The target was collagen type X, alpha 1: MVLMGNLAQLVPQVLLDLLVPGVYYFSYSIHVNGAHALVALYKNDHPVMFTYDEYNKGFVDQMSGSAVLLLDEHDTVYVQIPDDEANGVFAAENVHCSFSGFLIAST

The starting nanobody, numbered sequentially along its chain: EVQLVESGGGLVQPGGSLRLSCAASGGTSSIFAMGWFRQAPGKEREFVAAIILRPGPKAYADSVKGRFTISADNSKNTAYLQMNSLKPEDTAVYYCAKYDYGGIYDWGQGTLVTVSS

A model of the two together, with the target as the first chain:
């Protein structure tokens, strides 16, 4: 199972409408099964951080990434799989993926 | 501290090819991925390509897929961007980027690529 290849719909529209300029914390947690997984955190279509995990048959791995980002009110932040061949993001009823963020301080 | 030095830029005709190089030096053991951004005059800087140094998965911007190939030589701490089928819209300053295990990225000084008749 692959989480949506366009995670922008889960986060950027809400963040765009509500963003206050400032310093923000973002974190994602994903599981890896069935294929290798390359996941990146994007700011304004720029991958600012990559995480990568190799799939090992018989194992479900967990992978997370986080960043502190300075944002302006027009900035977008989202999580995306940049390579379809490394798309082993896995979710099931009892195995979840998440993307969260919050404002640390306004500017 | 890691230093990034780009080379290989220049003037090339449309349809031509160039190969950019980026040598990393200093405390390079912290580097997780290397990549390229570019900035054309009057435009915002945009992502071009990146490679995870071990074991080598790659990401490309849609605008360059099929024409550009990123690669790395880990023994030399060097990333390469092979640019084929170049178009005038590829004209830009190309910046090498690094991504550390701490989730932070930075870039070098840039090398100019001009695609023109």
């Amino acid at each position: 199972m692959v989480l949506m290849g366009n995670l922008a719909q889960l986060v950027p529209q809400v963040l765009l409408d509500l963003l206050v300029p400032g310093v923000y914390y973002f974190s994602y947690s994903i599981h890896v099964n069935g294929a290798h997984a390359l996941v990146a955190l994007y700011k304004n279509d720029h991958p600012v951080m990559f995480t990568y995990d190799e799939y090992n048959k018989g194992f479900v791995d967990q992978m997370s990434g986080s960043a502190v980002l300075l944002l302006d009110e027009h900035d977008t932040v989202y999580v995306q799989i940049p390579d379809d061949e490394a798309n082993g993001v896995f979710a099931a009823e009892n195995v979840h993926c998440s993307f969260s963020g919050f404002l640390i301080a306004s500017t | 501290e890691v230093q990034l030095v780009e080379s290989g830029g220049g003037l090339v005709q449309p349809g031509g090819s160039l190969r950019l190089s980026c040598a990393a030096s200093g405390g390079t053991s912290s580097i997780f991925a290397m990549g390229w951004f570019r900035q054309a005059p009057g435009k915002e800087r945009e992502f071009v390509a990146a490679i995870i140094l071990r074991p080598g998965p790659k990401a490309y911007a849609d605008s360059v897929k099929g024409r550009f190939t990123i690669s790395a030589d880990n023994s030399k701490n060097t990333a390469y961007l092979q640019m084929n089928s170049l178009k005038p819209e590829d004209t830009a300053v190309y910046y090498c980027a690094k991504y550390d295990y701490g989730g932070i990225y930075d870039w070098g000084q840039g090398t100019l690529v001009t695609v023109s008749s």

All structures and outcomes described here were computed, not measured.

## Variant 1: Arg54Lys

The binder's Arg54, in CDR2, had no steady hold on the target. Taken on its own, Arg54Lys appeared neutral for predicted binding, and the starting design remained the baseline. Lysine found no partner either, which probably explained the indifference.

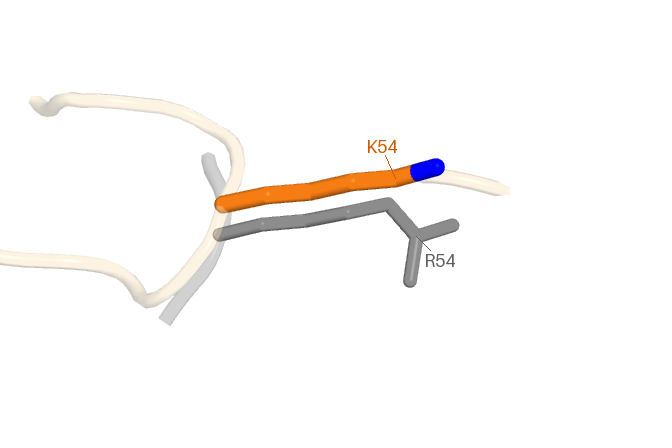
Arg54Lys, with the old side chain gray and the new one orange; target residues, blue in other close-ups, are too distant to be drawn. Here and below, any dashes link polar atoms that lie close in one sampled model; only those that persist from model to model count as bonds in the text.

## Variant 2: Ile52Leu + Tyr99Glu + Gly103Arg

Ile52 in CDR2 rested on target Leu38 and Phe50. In CDR3, Tyr99 hydrogen-bonded to the target's Pro47 backbone and lay against Val48 and Phe50, while Gly103 grazed target Val48 and Met49. Predicted affinity worsened sharply. No reliable pose emerged, though placing charges against this hydrophobic surface may have been costly.

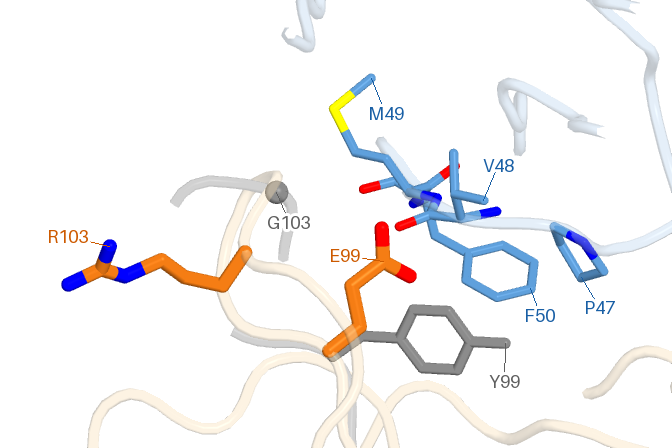
Tyr99Glu + Gly103Arg laid onto the earlier pose, beside target Pro47 through Phe50.

## Variant 3: Gly103Tyr

Consider Gly103Tyr, at the glycine that skimmed target Val48 and Met49. It helped predicted binding and became the baseline. Tyrosine packed against target Met49 and Ala67 and hydrogen-bonded to the Ser66 backbone. The binder's Gly102 also gained a backbone-to-backbone hydrogen bond with target Phe50, and Pro57 reached target Leu38. The ring likely covered exposed hydrophobic surface and anchored CDR3 along the target strand.

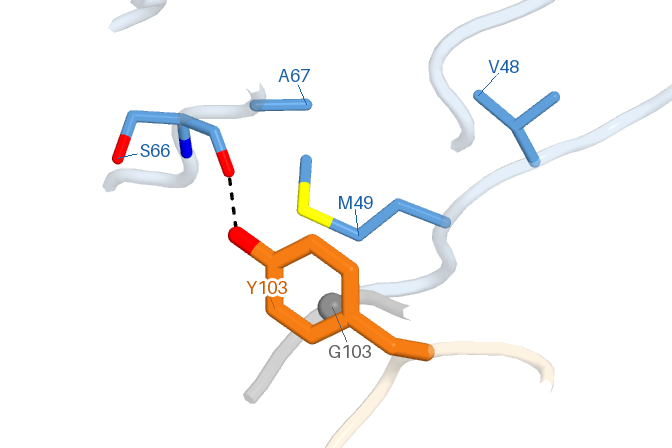
Gly103Tyr with target Val48, Met49, Ser66 and Ala67.

## Variant 4: Tyr99Trp + Ile104Leu

Tyr99 engaged target Pro47, Val48 and Phe50, whereas Ile104 only brushed Val48. Under these changes, predicted affinity went up, and both were carried forward. Tryptophan kept the Pro47 hydrogen bond and Phe50 packing, while leucine settled against Val48 and paired with its backbone. Longer strand pairing plausibly helped, although the two changes' contributions could not be separated here.

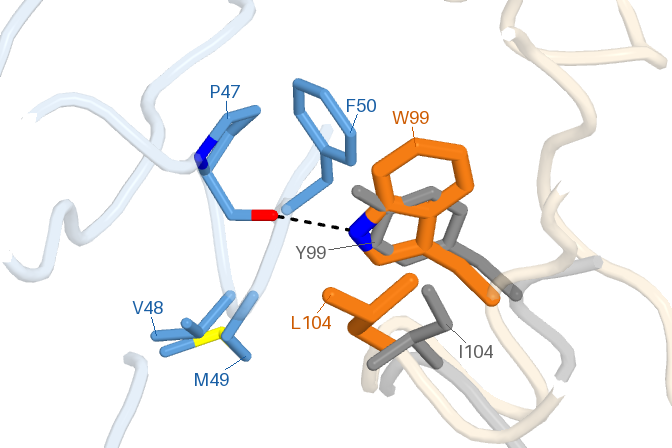
Tyr99Trp + Ile104Leu along target Pro47 through Phe50.

## Variant 5: Gly102Tyr + Tyr103Leu

Gly102 paired with the backbone of target Phe50, and Tyr103 held target Met49, Ser66 and Ala67. Taken together, the changes appeared to disfavor binding in the model. Leucine preserved the packing but not the Ser66 bond, and Tyr102 found no stable contact. The binder's Leu104 also let go of target Val48, which Trp99 and Tyr105 picked up instead, suggesting that the loop had shifted.

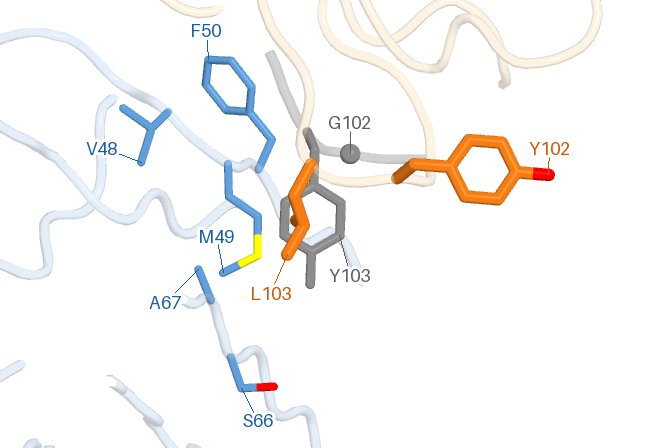
Gly102Tyr + Tyr103Leu near target Met49, Phe50, Ser66 and Ala67.

## Variant 6: Pro57Leu + Lys58Arg + Gly102Asp

Pro57 sat against target Tyr52, while the backbones of Lys58 and Gly102 bonded to target Asp83 and Phe50, respectively. Computed affinity worsened greatly. Leu57 added target Leu38 and Ala86, but both hydrogen bonds disappeared, and the binder's Ala59 left Phe50. Those losses probably outweighed the extra packing.

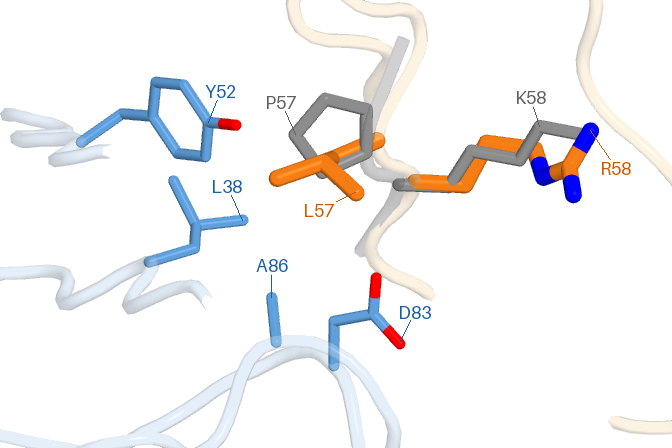
Pro57Leu + Lys58Arg with target Leu38, Tyr52, Asp83 and Ala86.

## Variant 7: Leu104Val

Take Leu104Val, at a residue that met target Val48 through both side chain and backbone. It hurt predicted binding. Valine made only glancing contact and lacked the backbone bond, like the original isoleucine. Leucine's shape, branching farther from the main chain, seemed to allow packing and pairing at once.

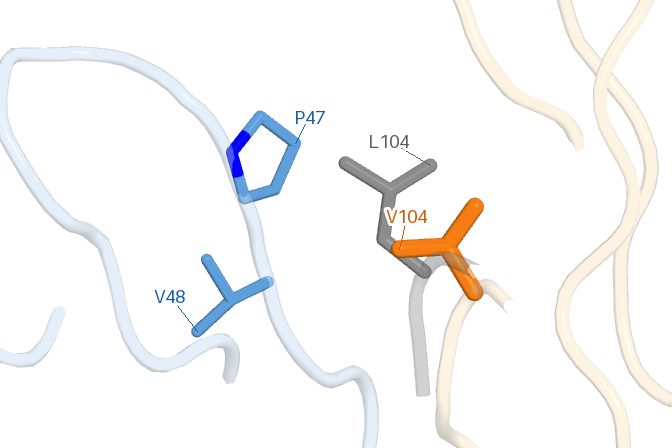
Leu104Val beside target Pro47 and Val48.

## Variant 8: Trp99Arg + Tyr103Gly

Trp99 contacted target Pro47 and Phe50, and Tyr103 covered target Met49, Ser66 and Ala67. Under this pair, modelled affinity went down steeply. The binder could not be placed with confidence, so the loss of both aromatic anchors was only a plausible explanation.

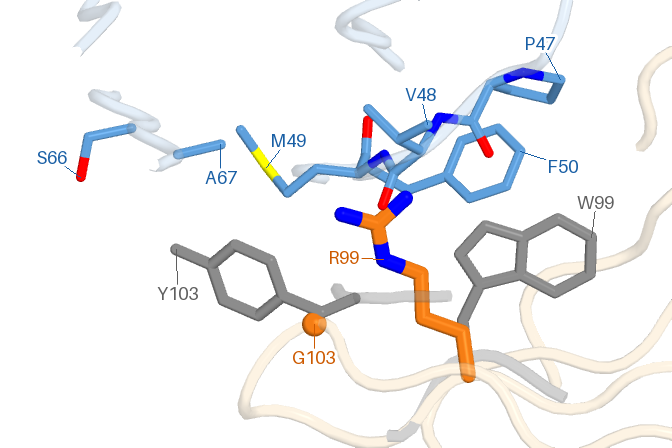
Trp99Arg + Tyr103Gly superimposed on the earlier pose, with target Pro47 through Phe50, Ser66 and Ala67.

## Variant 9: Phe32Leu + Pro55Gly + Gly56Lys

Phe32 in CDR1 leaned on target Phe50 and Pro55 on target Tyr52, while Gly56 had no lasting contact. As a set, the changes appeared to favor predicted binding, and all entered the baseline. Leu32 still met Phe50, Gly55 hardly reached Tyr52, and Lys56 stayed free. The gains lay elsewhere: the binder's Ala33, Ile52 and Pro57 picked up target Phe50, Tyr52 and Asp83, respectively. A smaller side chain and a freer loop perhaps let these neighbors settle closer.

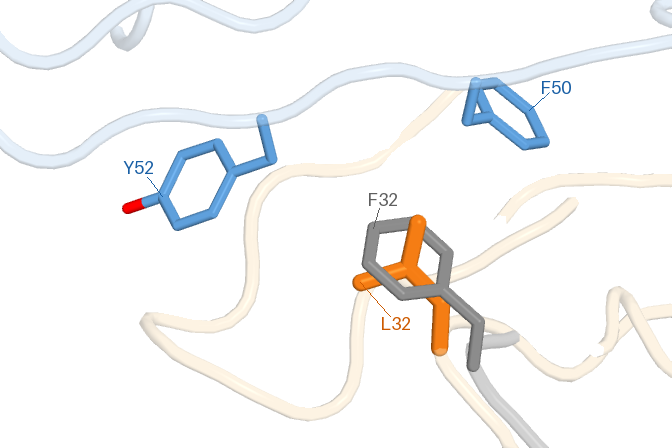
Phe32Leu with target Phe50 and Tyr52.

## Variant 10: Arg54Pro + Pro57Asp + Gly102Ser

By now, Arg54 lay against target Tyr52 and hydrogen-bonded to its backbone. Pro57 touched target Leu38, Tyr52 and Asp83, and Gly102 paired with target Phe50. Expected affinity worsened markedly. There was no trustworthy pose, but proline lacks arginine's hydrogen-bond donors, and aspartate may have repelled target Asp83.

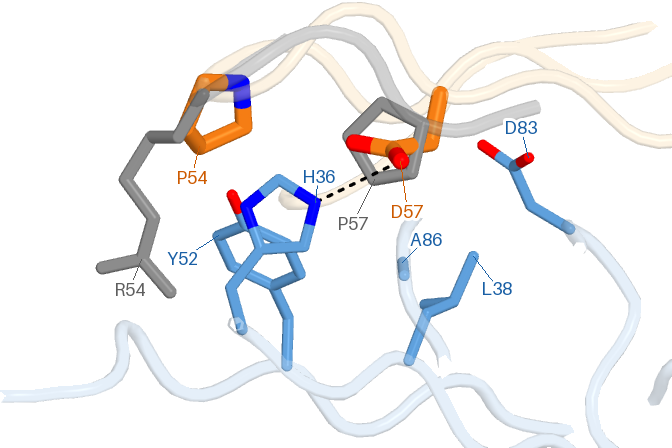
Arg54Pro + Pro57Asp near target Leu38, Tyr52 and Asp83.

## Variant 11: Leu32Thr + Trp99Phe + Leu104Ile

Here Leu32 and Trp99 both pressed on target Phe50, Trp99 bonded to target Pro47, and Leu104 paired with target Val48. Replacing them hurt predicted binding. Thr32 and neighboring Ala33 came away from Phe50, and Ile104 merely grazed Val48. Phe99 retained the packing but had no donor for Pro47. Any of these losses could have contributed.

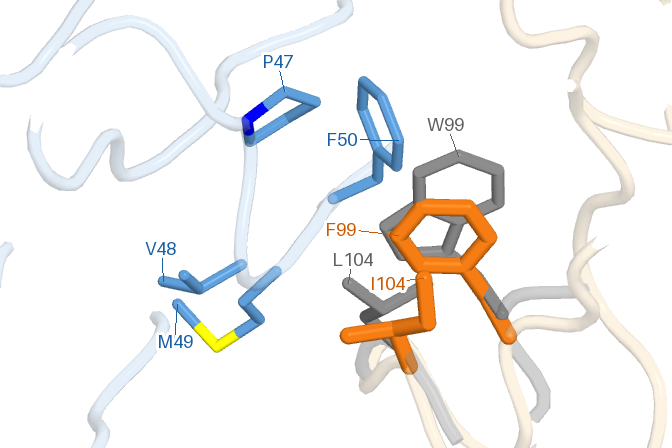
Trp99Phe + Leu104Ile along target Pro47 through Phe50.

## Variant 12: Arg54Val + Gly55Leu

Arg54 held target Tyr52, which Gly55 scarcely touched. Under these changes, predicted affinity went down. Leu55 packed against target Tyr52 and Glu54, but Val54 gave up the hydrogen bond and most of the contact. The new packing apparently could not replace arginine's grip or glycine's flexibility.

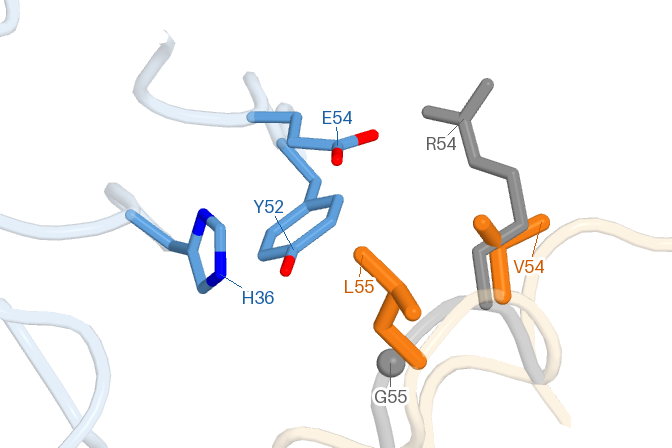
Arg54Val + Gly55Leu with target His36, Tyr52 and Glu54.

## Variant 13: Gly55Tyr + Tyr103Ala + Leu104Asn

Gly55 skimmed target Tyr52, Tyr103 engaged target Met49, Ser66 and Ala67, and Leu104 held target Val48. Together, the changes appeared to disfavor modelled binding strongly. Tyr55 packed against target Tyr52 and Glu54, hydrogen-bonding to the latter, and Ala103 still met Met49 and Ala67. However, CDR3 lost its bonds to target Val48, Phe50 and Ser66, which likely mattered more.

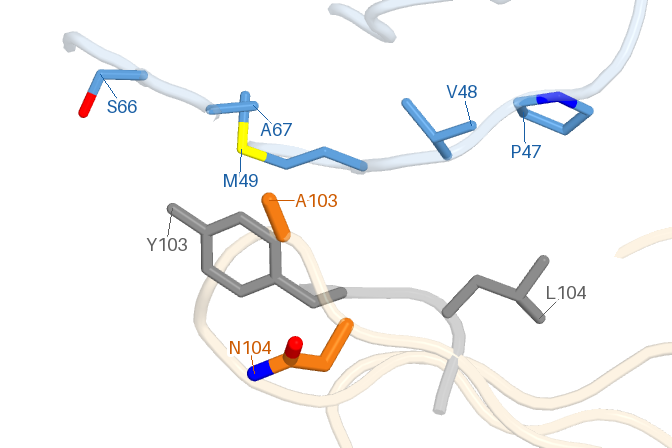
Tyr103Ala + Leu104Asn near target Val48, Met49, Ser66 and Ala67.

## Variant 14: Tyr103Arg

This change isolated the tyrosine seated on target Met49, Ser66 and Ala67. Predicted affinity worsened. Arginine found no steady partner, and the binder's Gly102 and Leu104 both lost their backbone pairing, although Tyr105 reached target Val48. A flexible, charged side chain presumably suited this nonpolar patch too poorly to hold the loop in place.

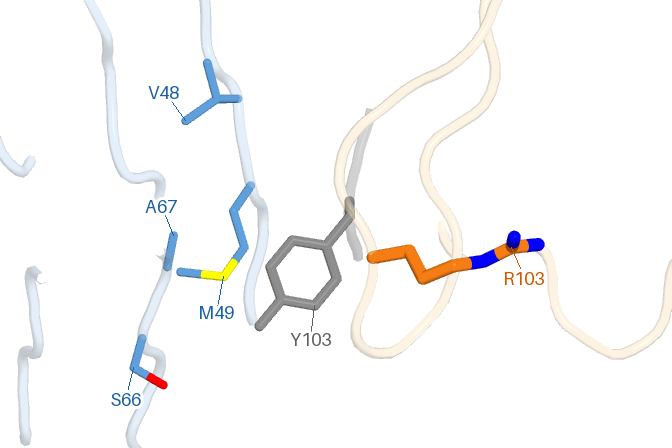
Tyr103Arg with target Val48, Met49, Ser66 and Ala67.

## Variant 15: Leu32Phe + Ile52Val + Trp99Lys

All three old residues converged on target Phe50, with Ile52 also touching target Leu38 and Tyr52, and Trp99 bonding to target Pro47. Changing them badly hurt predicted binding. Phe32 stayed on Phe50, but Val52 kept only Leu38, and Lys99 just brushed target Val48 and Met49. The binder's Ala33 contact and its Arg45 and Gly102 backbone bonds vanished too. The hydrophobic cluster around Phe50 had probably loosened.

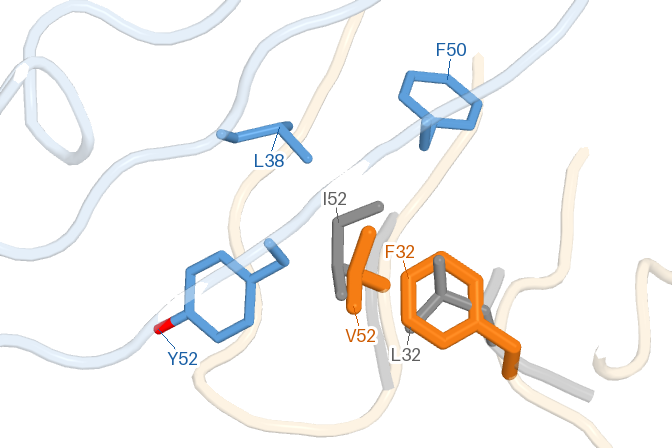
Leu32Phe + Ile52Val with target Leu38, Phe50 and Tyr52.

## Variant 16: Pro57Tyr + Gly102Trp

Pro57 nestled against target Leu38, Tyr52 and Asp83, while Gly102 paired with target Phe50. Under these changes, computed affinity fell a long way. Tyr57 traded Leu38 for target Glu85 and Ala86, Trp102 made no stable contact, and the binder's Tyr103 and Leu104 lost their hydrogen bonds. A side chain at 102 may have obstructed the strand's close approach.

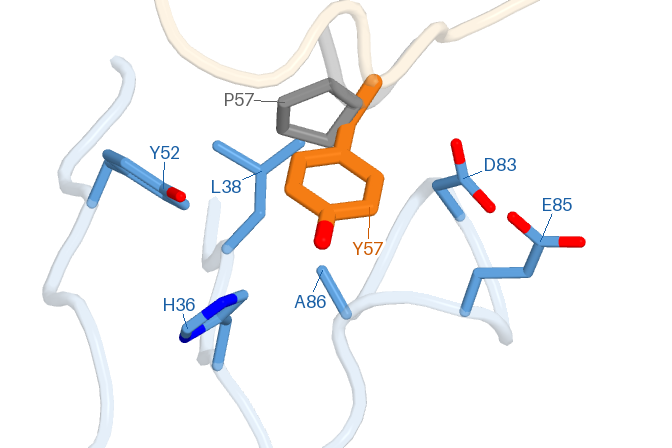
Pro57Tyr among target Leu38, Tyr52, Asp83, Glu85 and Ala86.

## Variant 17: Pro57Trp + Gly102Asn + Tyr103Leu

Pro57 and Gly102 began with those same partners, and Tyr103 with target Met49, Ser66 and Ala67. Taken together, the changes appeared to weaken predicted binding severely. Trp57 spread over target His36, Asp83, Glu85 and Ala86 and hydrogen-bonded to Tyr52. Yet Asn102 lost the backbone pairing, Leu103 kept only Met49, and Leu104 stopped packing against target Val48. Again, broader CDR2 contact seemed unable to offset a disturbed CDR3.

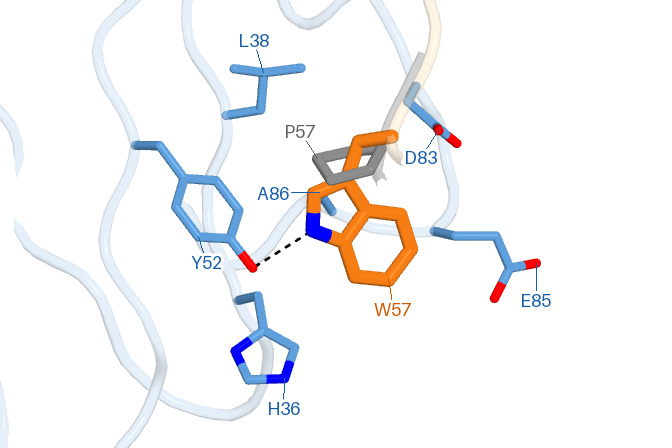
Pro57Trp among target His36, Tyr52, Asp83, Glu85 and Ala86.

## What the predictions favored

Variant 9 was the best overall, with far better predicted binding than the start. It carried Phe32Leu + Pro55Gly + Gly56Lys + Tyr99Trp + Gly103Tyr + Ile104Leu.

Its sequence: EVQLVESGGGLVQPGGSLRLSCAASGGTSSILAMGWFRQAPGKEREFVAAIILRGKPKAYADSVKGRFTISADNSKNTAYLQMNSLKPEDTAVYYCAKWDYGYLYDWGQGTLVTVSS

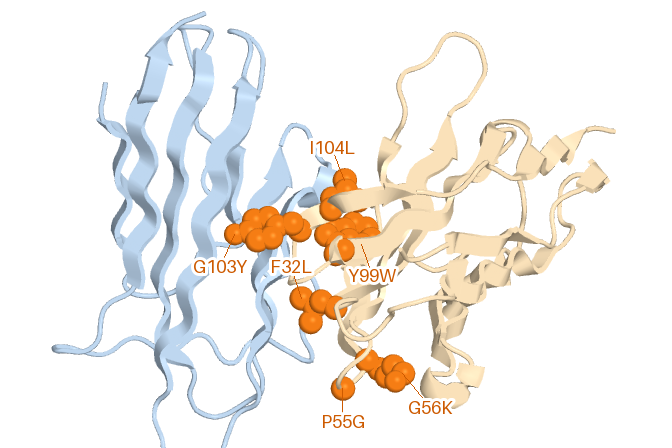
The final complex, with the target pale blue, the binder pale orange and side chains that differ from the start as orange spheres.

The predictions favored a CDR3 paired with the target's Val48 to Phe50 strand. Single changes supported tyrosine at binder position 103, offering both a ring and a hydrogen bond, and leucine at 104. Combined changes pointed to glycine at 102 and an aromatic hydrogen-bond donor, such as tryptophan, at 99.

Around target Leu38, Phe50 and Tyr52, they favored nonpolar packing from the binder's Leu32, Ala33, Ala50, Ile52, Pro57 and Ala59. Arg54 and the Lys58 backbone added hydrogen bonds to target Tyr52 and Asp83, while framework Phe37, Arg45 and Phe47 held the target's His46 and Pro47 region.

They argued against charge at binder positions 99 and 103, any side chain at 102, and valine, isoleucine or asparagine at 104. Bulky residues at 55 or 57 added contacts, but never made up for the interactions lost alongside them.